Target, an antibiotic biosynthesis monooxygenase from Novosphingobium sp.: MITYIAHMRVRRENSDAYKALIDEMAANVQAHEPGVVFYESFISDSDPEAWVVIEVYRDEAAFKAHWETDYIRPSVERTKPLIEEGSLEIRRYVSP

Starting antibody Fv: VH: QVQLQESGPGLVAPSQSLSITCTVSGFSNILFDDNWVRQPPGKGLEWLGMIDFPDNIVYNSALKSRLSISKDNSKSQVFLKMNSLHTDDTARYYCARIDIFYKEYWGQGTTVTVSS VL: DIVLTQSPASLSASVGETVTITCRASGNIGKYLAWYQQKQGKSPQLLVYYASTLADGVPSRFSGSGSGTQYSLKINSLQPDDFGSYYCQHFDAPYTFGGGTKLEIK

This is the structural model for those sequences.
């Protein structure tokens, strides 16, 4: 399995819009991408502007298929103004 | 501060191979496309190829038989190899990294001269 | 591969003028058209992607438009820093660049 953990900062005034976008993306993933094991967002309980999105893919092919969908790139473009500039950090992890 | 730096041979004889390394520092995201672009003196930009973040490799169709792109993520390096050089392969060679928000990071480029 | 034809190849204009550069594609490329600026001796810089979306930090006097096979970059109220070369790019792999337009100060 392959895990991507994306950290970003979202200002309080953008929280509802960002949550709605992530929920829309998660719904599309659930409907169309059987290779995605987990796809959800979380906020820090000590810093409500600190968000994480956790994505778990069964294998490399599932990850590639995710980015080949017709909805993920437009959705990412819509997140850009909602995320604090320069705050996005993404790390990749693999099963031991 | 994100920096890309190309390292290449400078001068190469015709029929030989060209190898260029792009070293990336200060970049914290792992979802990016890496591109190679060249520019002959006084001429326009020519895209050579890319390796995208799902690891697909695509080449300029006219040059595909002579090109090889690879990467080493543990060293933050991207590699370009071109075989069977001709004098009209003389150009400034750039690497460029493009993130998921279409922010681009370009190296300064390295000049490769293919001559006797 | 898509062939992009830019016009004009060169253009002279004065500070404060408005200019338009065109790019014609050999086939329908939809929204996958970008514009780059390159100042002499510097690396290219992205101005516009998805035909009309301005890249971060690009002044609003730049605008892209077009669809299908016909695209334009418009620069309102030219500033001294705007002189250089401009390239269109099809950015759905394999990528291609247009031949370029050199914008010179009159």

The site spanned helices, strands and adjoining loops of the target. Initially, VH CDR-H1 lay against target Tyr4 and the strand around Ile90, CDR-H2 against Phe63, Lys64 and Trp67, and CDR-H3 against Trp67, Val76, Lys80, Ile83 and Leu88. VL met target Glu77 and Lys80.

All structures and binding outcomes here were computed, and none was measured. Numbering is sequential along each chain, and each round was compared with the best design so far, called the reference.

## Round 1

The variant combining VH aspartate 55 to glutamate and VH phenylalanine 101 to histidine showed much poorer predicted binding. No reliable bound arrangement emerged. VH Asp55 had made no stable contact, whereas VH Phe101 had rested against target Val76, Lys80, Ile83 and Leu88. A smaller, more polar ring may have suited this largely nonpolar patch poorly, although the edits were not separated.

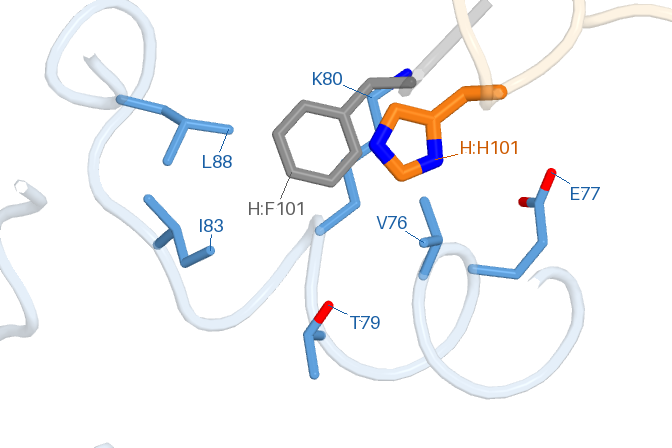
VH phenylalanine 101 to histidine near target Val76, Lys80, Ile83 and Leu88, with the old side chain gray, the new one orange and target residues blue. Only one of the repeated predictions is pictured each time, with dashes for its possible hydrogen bonds; the text follows the consensus of the predictions, so the two can differ.

## Round 2

VH asparagine 56 to aspartate improved predicted affinity. The CDR-H2 asparagine had only grazed target Lys64, while the similarly sized aspartate lay against it and formed a salt bridge. Charge pairing plausibly explained the gain, and this variant became the reference.

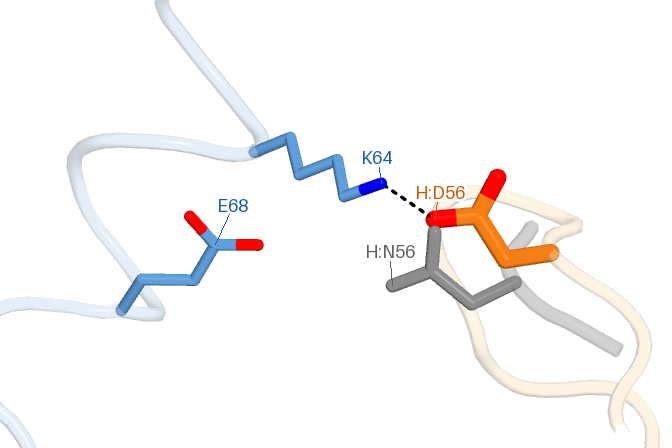
VH asparagine 56 to aspartate, with target Lys64 and Glu68.

## Round 3

With VH isoleucine 100 to phenylalanine, predicted binding was severely impaired. The isoleucine had fitted against target Trp67 and Val76, but the variant could not be placed with confidence. A rigid, larger ring may have been hard to accommodate there.

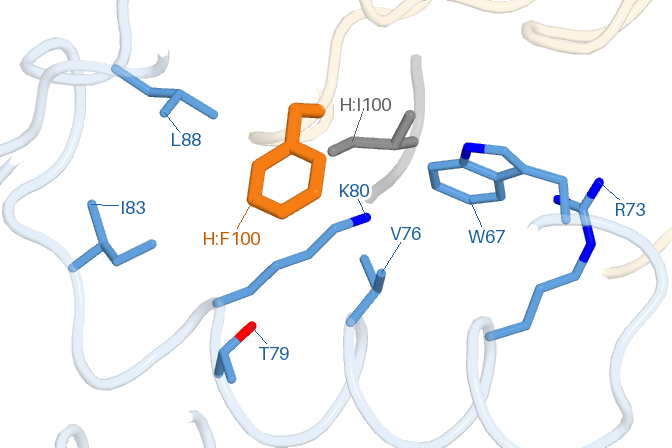
VH isoleucine 100 to phenylalanine near target Trp67, Arg73 and Val76.

## Round 4

VH isoleucine 30 to valine, together with VH proline 54 to leucine, tightened the modelled hold on the target. The smaller VH Val30 gave up target Arg92 but kept Tyr4, Ile90 and Arg91. Both it and VH Ser28 gained backbone-to-backbone hydrogen bonds with target Ile90. VH Leu54 added target Trp67 to the proline's contacts with Phe63 and Lys64, while VL Tyr49 lost target Glu77.

Closer strand pairing, fuller nonpolar coverage or both could have been responsible. Both edits were carried forward.

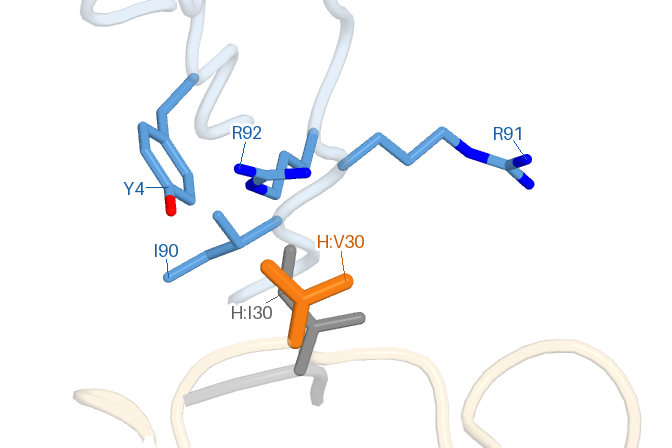
VH isoleucine 30 to valine, with target Tyr4, Ile90, Arg91 and Arg92.

## Round 5

The variant with VH serine 28 to threonine and VH phenylalanine 32 to leucine showed better predicted binding. VH Thr28 kept the backbone bond to target Ile90 and added contact with Glu89, consistent with its extra methyl group and preference for extended conformations. Neither residue at VH 32 steadily touched the target, but an indirect effect on the loop could not be excluded. Both edits entered the reference.

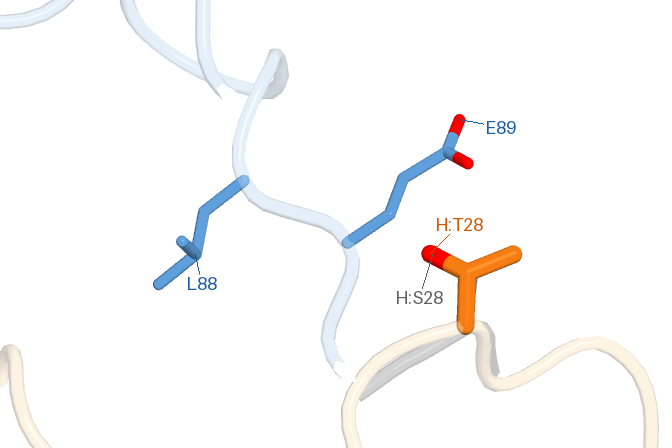
VH serine 28 to threonine, with target Leu88 and Glu89.

## Round 6

VH valine 30 to methionine with VL aspartate 56 to glutamine weakened predicted affinity. VH Met30 retained the backbone bond but lay against target Arg91 instead of Tyr4 and Ile90. VL Gln56 exchanged a salt bridge with target Lys80 for a hydrogen bond with Glu85, removing a like-charge pairing. VL Lys31 and Tyr50 also lost their bonds to target Glu77, and VH Phe101 lost target Thr79. These losses apparently outweighed the relief, though neither edit could be singled out.

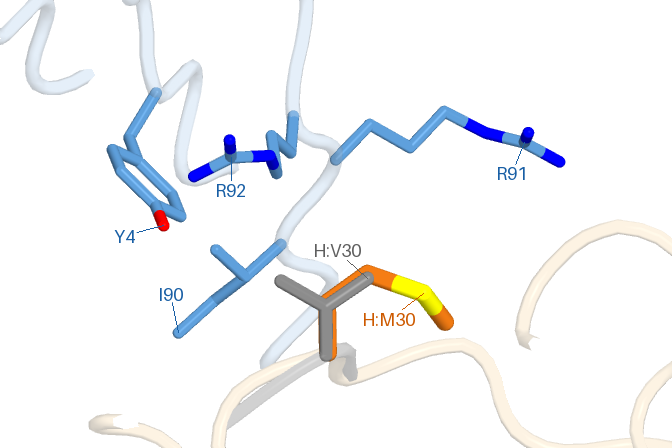
VH valine 30 to methionine, with target Tyr4, Ile90, Arg91 and Arg92.

## Round 7

Predicted binding was preserved with VH asparagine 29 to leucine and VL lysine 31 to arginine. VH Leu29 reached target Leu88 as well as Ile90, and VL Arg31 maintained the salt bridge to target Glu77, as expected of another positive side chain. VH Phe101 lost target Thr79. With no net gain, the reference stood.

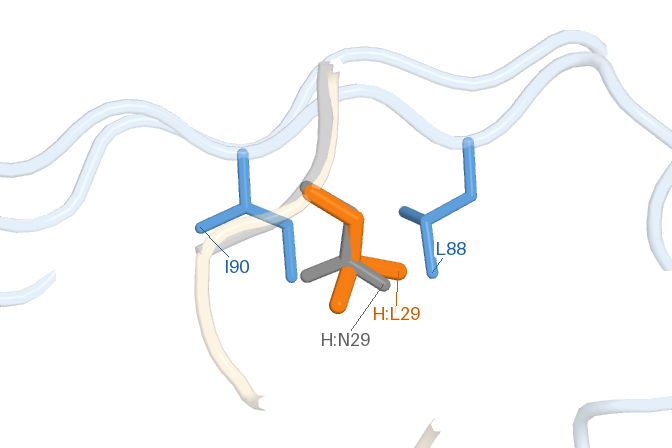
VH asparagine 29 to leucine, with target Leu88 and Ile90.

## Round 8

VH threonine 28 to histidine and VH leucine 54 to aspartate together made the modelled hold far looser. VH His28 traded target Glu89 and the Ile90 backbone bond for contact and a hydrogen bond with Arg91. VH Asp54 kept target Lys64 but lost Phe63 and Trp67. VH Asn29 gained hydrogen bonds to the target backbone, while VL Tyr50 lost its bond to target Glu77.

Altered strand pairing and a carboxylate beside aromatic rings were both plausible causes.

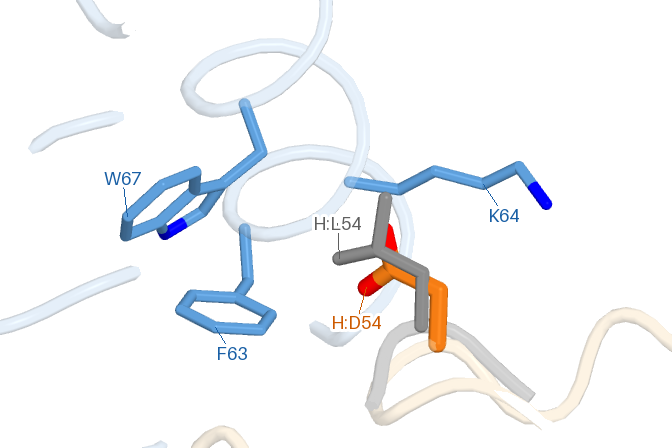
VH leucine 54 to aspartate, with target Phe63, Lys64 and Trp67.

## Round 9

The VH valine 30 to proline variant showed essentially unchanged predicted binding and was not retained. Proline still touched target Tyr4 and Ile90 but, lacking an amide hydrogen, lost the backbone bond. VH Leu31 also lost target Tyr4. That bond therefore seemed dispensable, perhaps because proline's rigidity compensated.

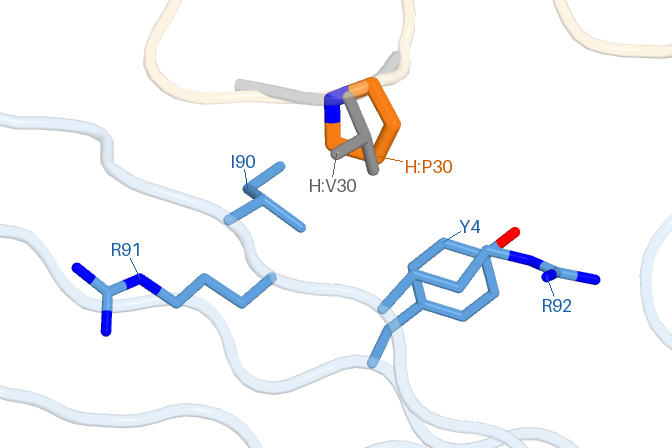
VH valine 30 to proline, with target Tyr4, Ile90, Arg91 and Arg92.

## Round 10

VH phenylalanine 101 to tryptophan with VL tyrosine 49 to leucine left predicted affinity about the same. VH Trp101 covered the same patch, hydrogen bonding to target Thr79 and the Val76 backbone in place of the earlier bond to Lys80. VL Leu49, in the framework, could not reproduce the tyrosine's hydrogen bond to target Lys80. The larger ring appeared to fit, but neither edit was kept.

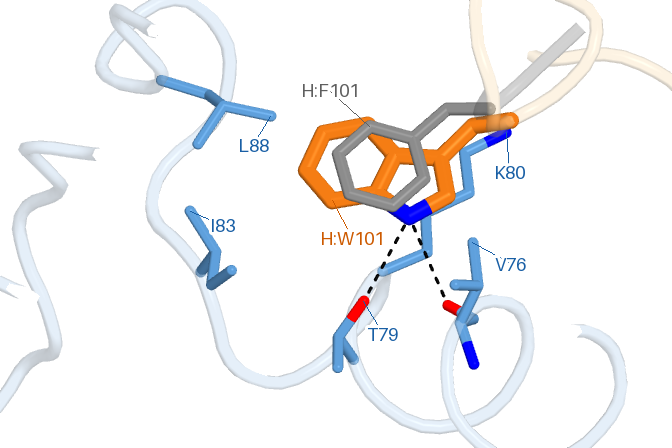
VH phenylalanine 101 to tryptophan, with target Val76, Thr79, Lys80, Ile83 and Leu88.

## Round 11

Predicted binding was maintained with VL tyrosine 49 to isoleucine, and the reference was unchanged. The hydrogen bond to target Lys80 disappeared, while VL Asp56 gained contact with target Glu85. The lost bond probably contributed little.

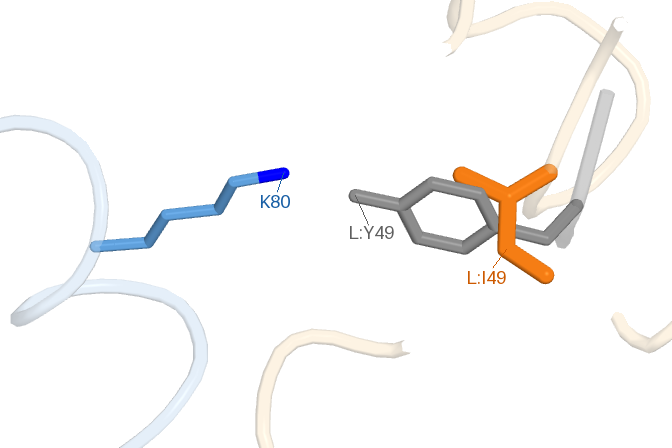
VL tyrosine 49 to isoleucine, with target Lys80.

## Round 12

VH aspartate 56 to asparagine with VL tyrosine 50 to phenylalanine made the modelled hold neither tighter nor looser. VH Asn56 hydrogen bonded to target Lys64, giving up the salt bridge but also the like-charge proximity to Glu68. VL Phe50 stayed against target Glu77 without the hydroxyl's hydrogen bond. Unlike before round 2, the asparagine engaged the lysine, which may explain why charge now seemed less important. Neither edit was retained.

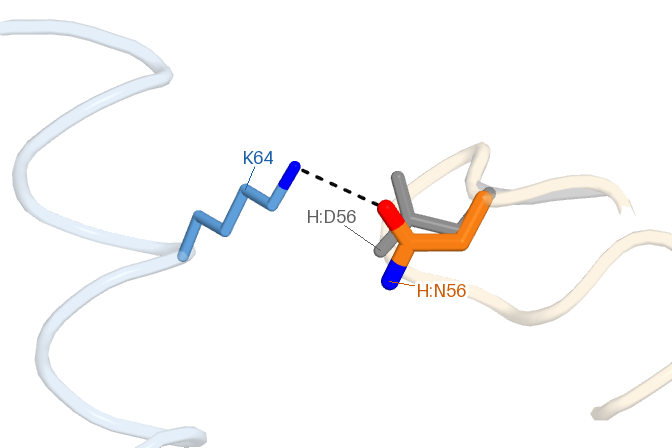
VH aspartate 56 to asparagine, with target Lys64.

## Round 13

The VH phenylalanine 101 to tyrosine variant showed similar predicted binding and was set aside. Its ring kept target Val76, Lys80, Ile83 and Leu88, and a hydrogen bond replaced the packing against Thr79. A large aromatic surface appeared to matter more than added polar bonds.

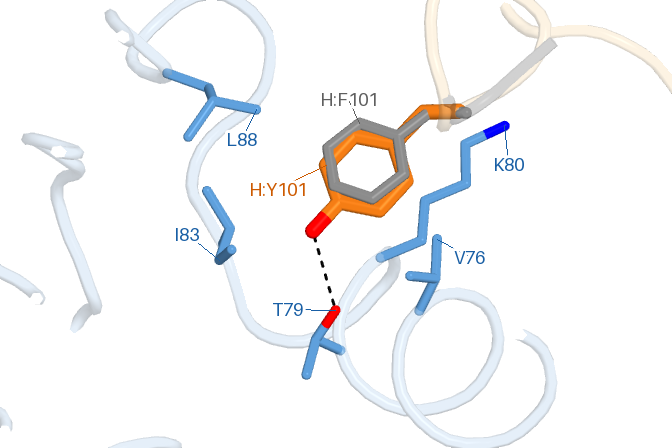
VH phenylalanine 101 to tyrosine, with target Val76, Thr79, Lys80, Ile83 and Leu88.

## Round 14

VH isoleucine 100 to phenylalanine, now in the later reference, weakened predicted affinity. The residue lost target Trp67 and its backbone bond to Arg73, kept Val76, and shifted toward Lys80 and Leu88. VH Tyr102 gained a hydrogen bond to target Glu77, but VL Lys31 lost its salt bridge there and VH Phe101 lost target Thr79. As in round 3, the ring seemed a poor match for the isoleucine's space.

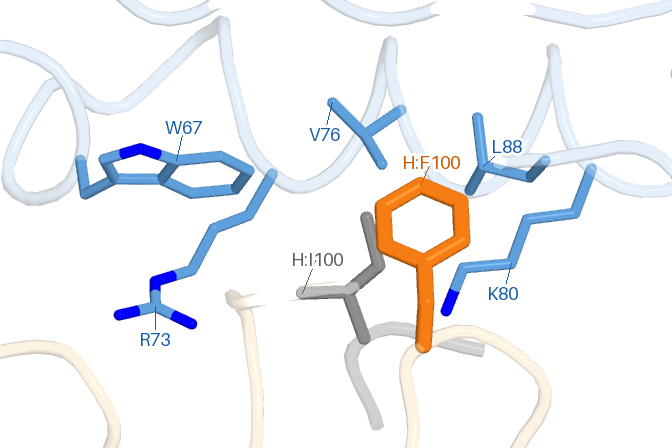
VH isoleucine 100 to phenylalanine, with target Trp67, Arg73, Val76, Lys80 and Leu88.

## Round 15

Predicted binding was preserved with VL tyrosine 49 to phenylalanine, which was not adopted. Without the hydroxyl, the ring only brushed target Lys80, again suggesting that this hydrogen bond was expendable.

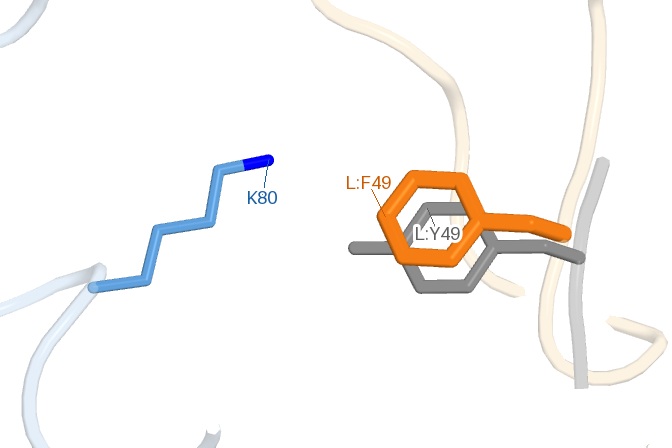
VL tyrosine 49 to phenylalanine, with target Lys80.

## Round 16

VH leucine 54 to isoleucine left the modelled hold about the same, and the reference stood. Both isomers contacted target Phe63, Lys64 and Trp67, suggesting that nonpolar bulk mattered more than the position of the branch.

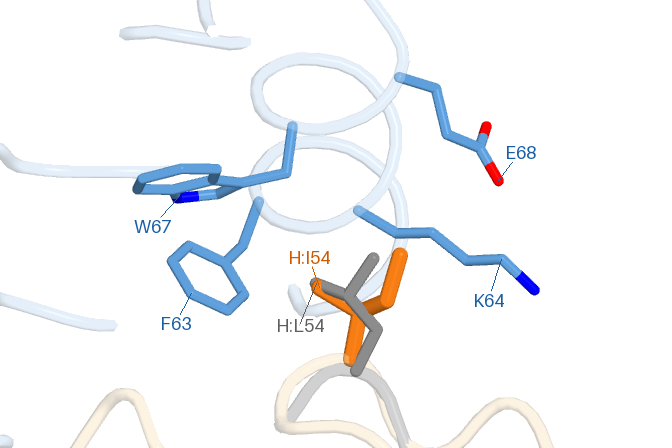
VH leucine 54 to isoleucine, with target Phe63, Lys64, Trp67 and Glu68.

## Final design and target preferences

The best design was the reference from round 5, carrying VH Thr28, Val30, Leu32, Leu54 and Asp56. Its interface was confidently modelled, and its predicted binding was far better than that of the start.

Final sequence: VH: QVQLQESGPGLVAPSQSLSITCTVSGFTNVLLDDNWVRQPPGKGLEWLGMIDFLDDIVYNSALKSRLSISKDNSKSQVFLKMNSLHTDDTARYYCARIDIFYKEYWGQGTTVTVSS VL: DIVLTQSPASLSASVGETVTITCRASGNIGKYLAWYQQKQGKSPQLLVYYASTLADGVPSRFSGSGSGTQYSLKINSLQPDDFGSYYCQHFDAPYTFGGGTKLEIK

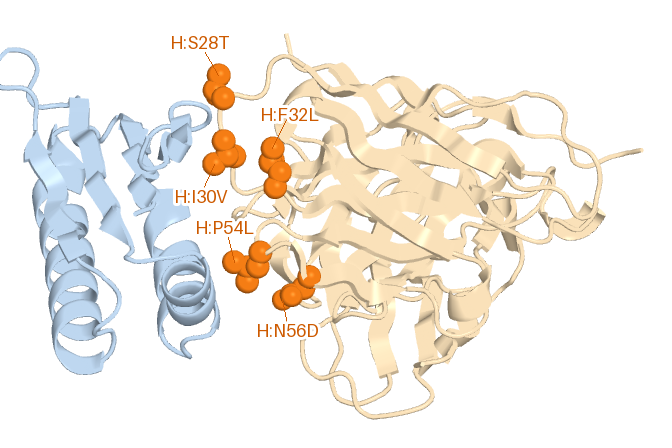
The final complex, with the target pale blue, the binder pale orange and side chains differing from the start as orange spheres.

The predictions favored a CDR-H1 paired with the target strand at Ile90, with threonine at VH 28 and compact valine or proline at VH 30. Target Phe63 and Trp67 were best met by leucine or isoleucine at VH 54, alongside VH Phe53 and Leu31, which were never varied. In CDR-H3, the predictions favored isoleucine at VH 100 and phenylalanine, tyrosine or tryptophan at VH 101.

The favored polar contacts paired VH Asp56 with target Lys64 (asparagine later sufficed), VL Asp56 with target Lys80, and lysine or arginine at VL 31 with target Glu77. VL 49 tolerated several nonpolar replacements.

The clearest residue to avoid was phenylalanine at VH 100. Histidine at VH 28 or 101, methionine at VH 30, aspartate at VH 54, glutamate at VH 55 and glutamine at VL 56 also accompanied weaker predicted binding, but each was tested only alongside another edit.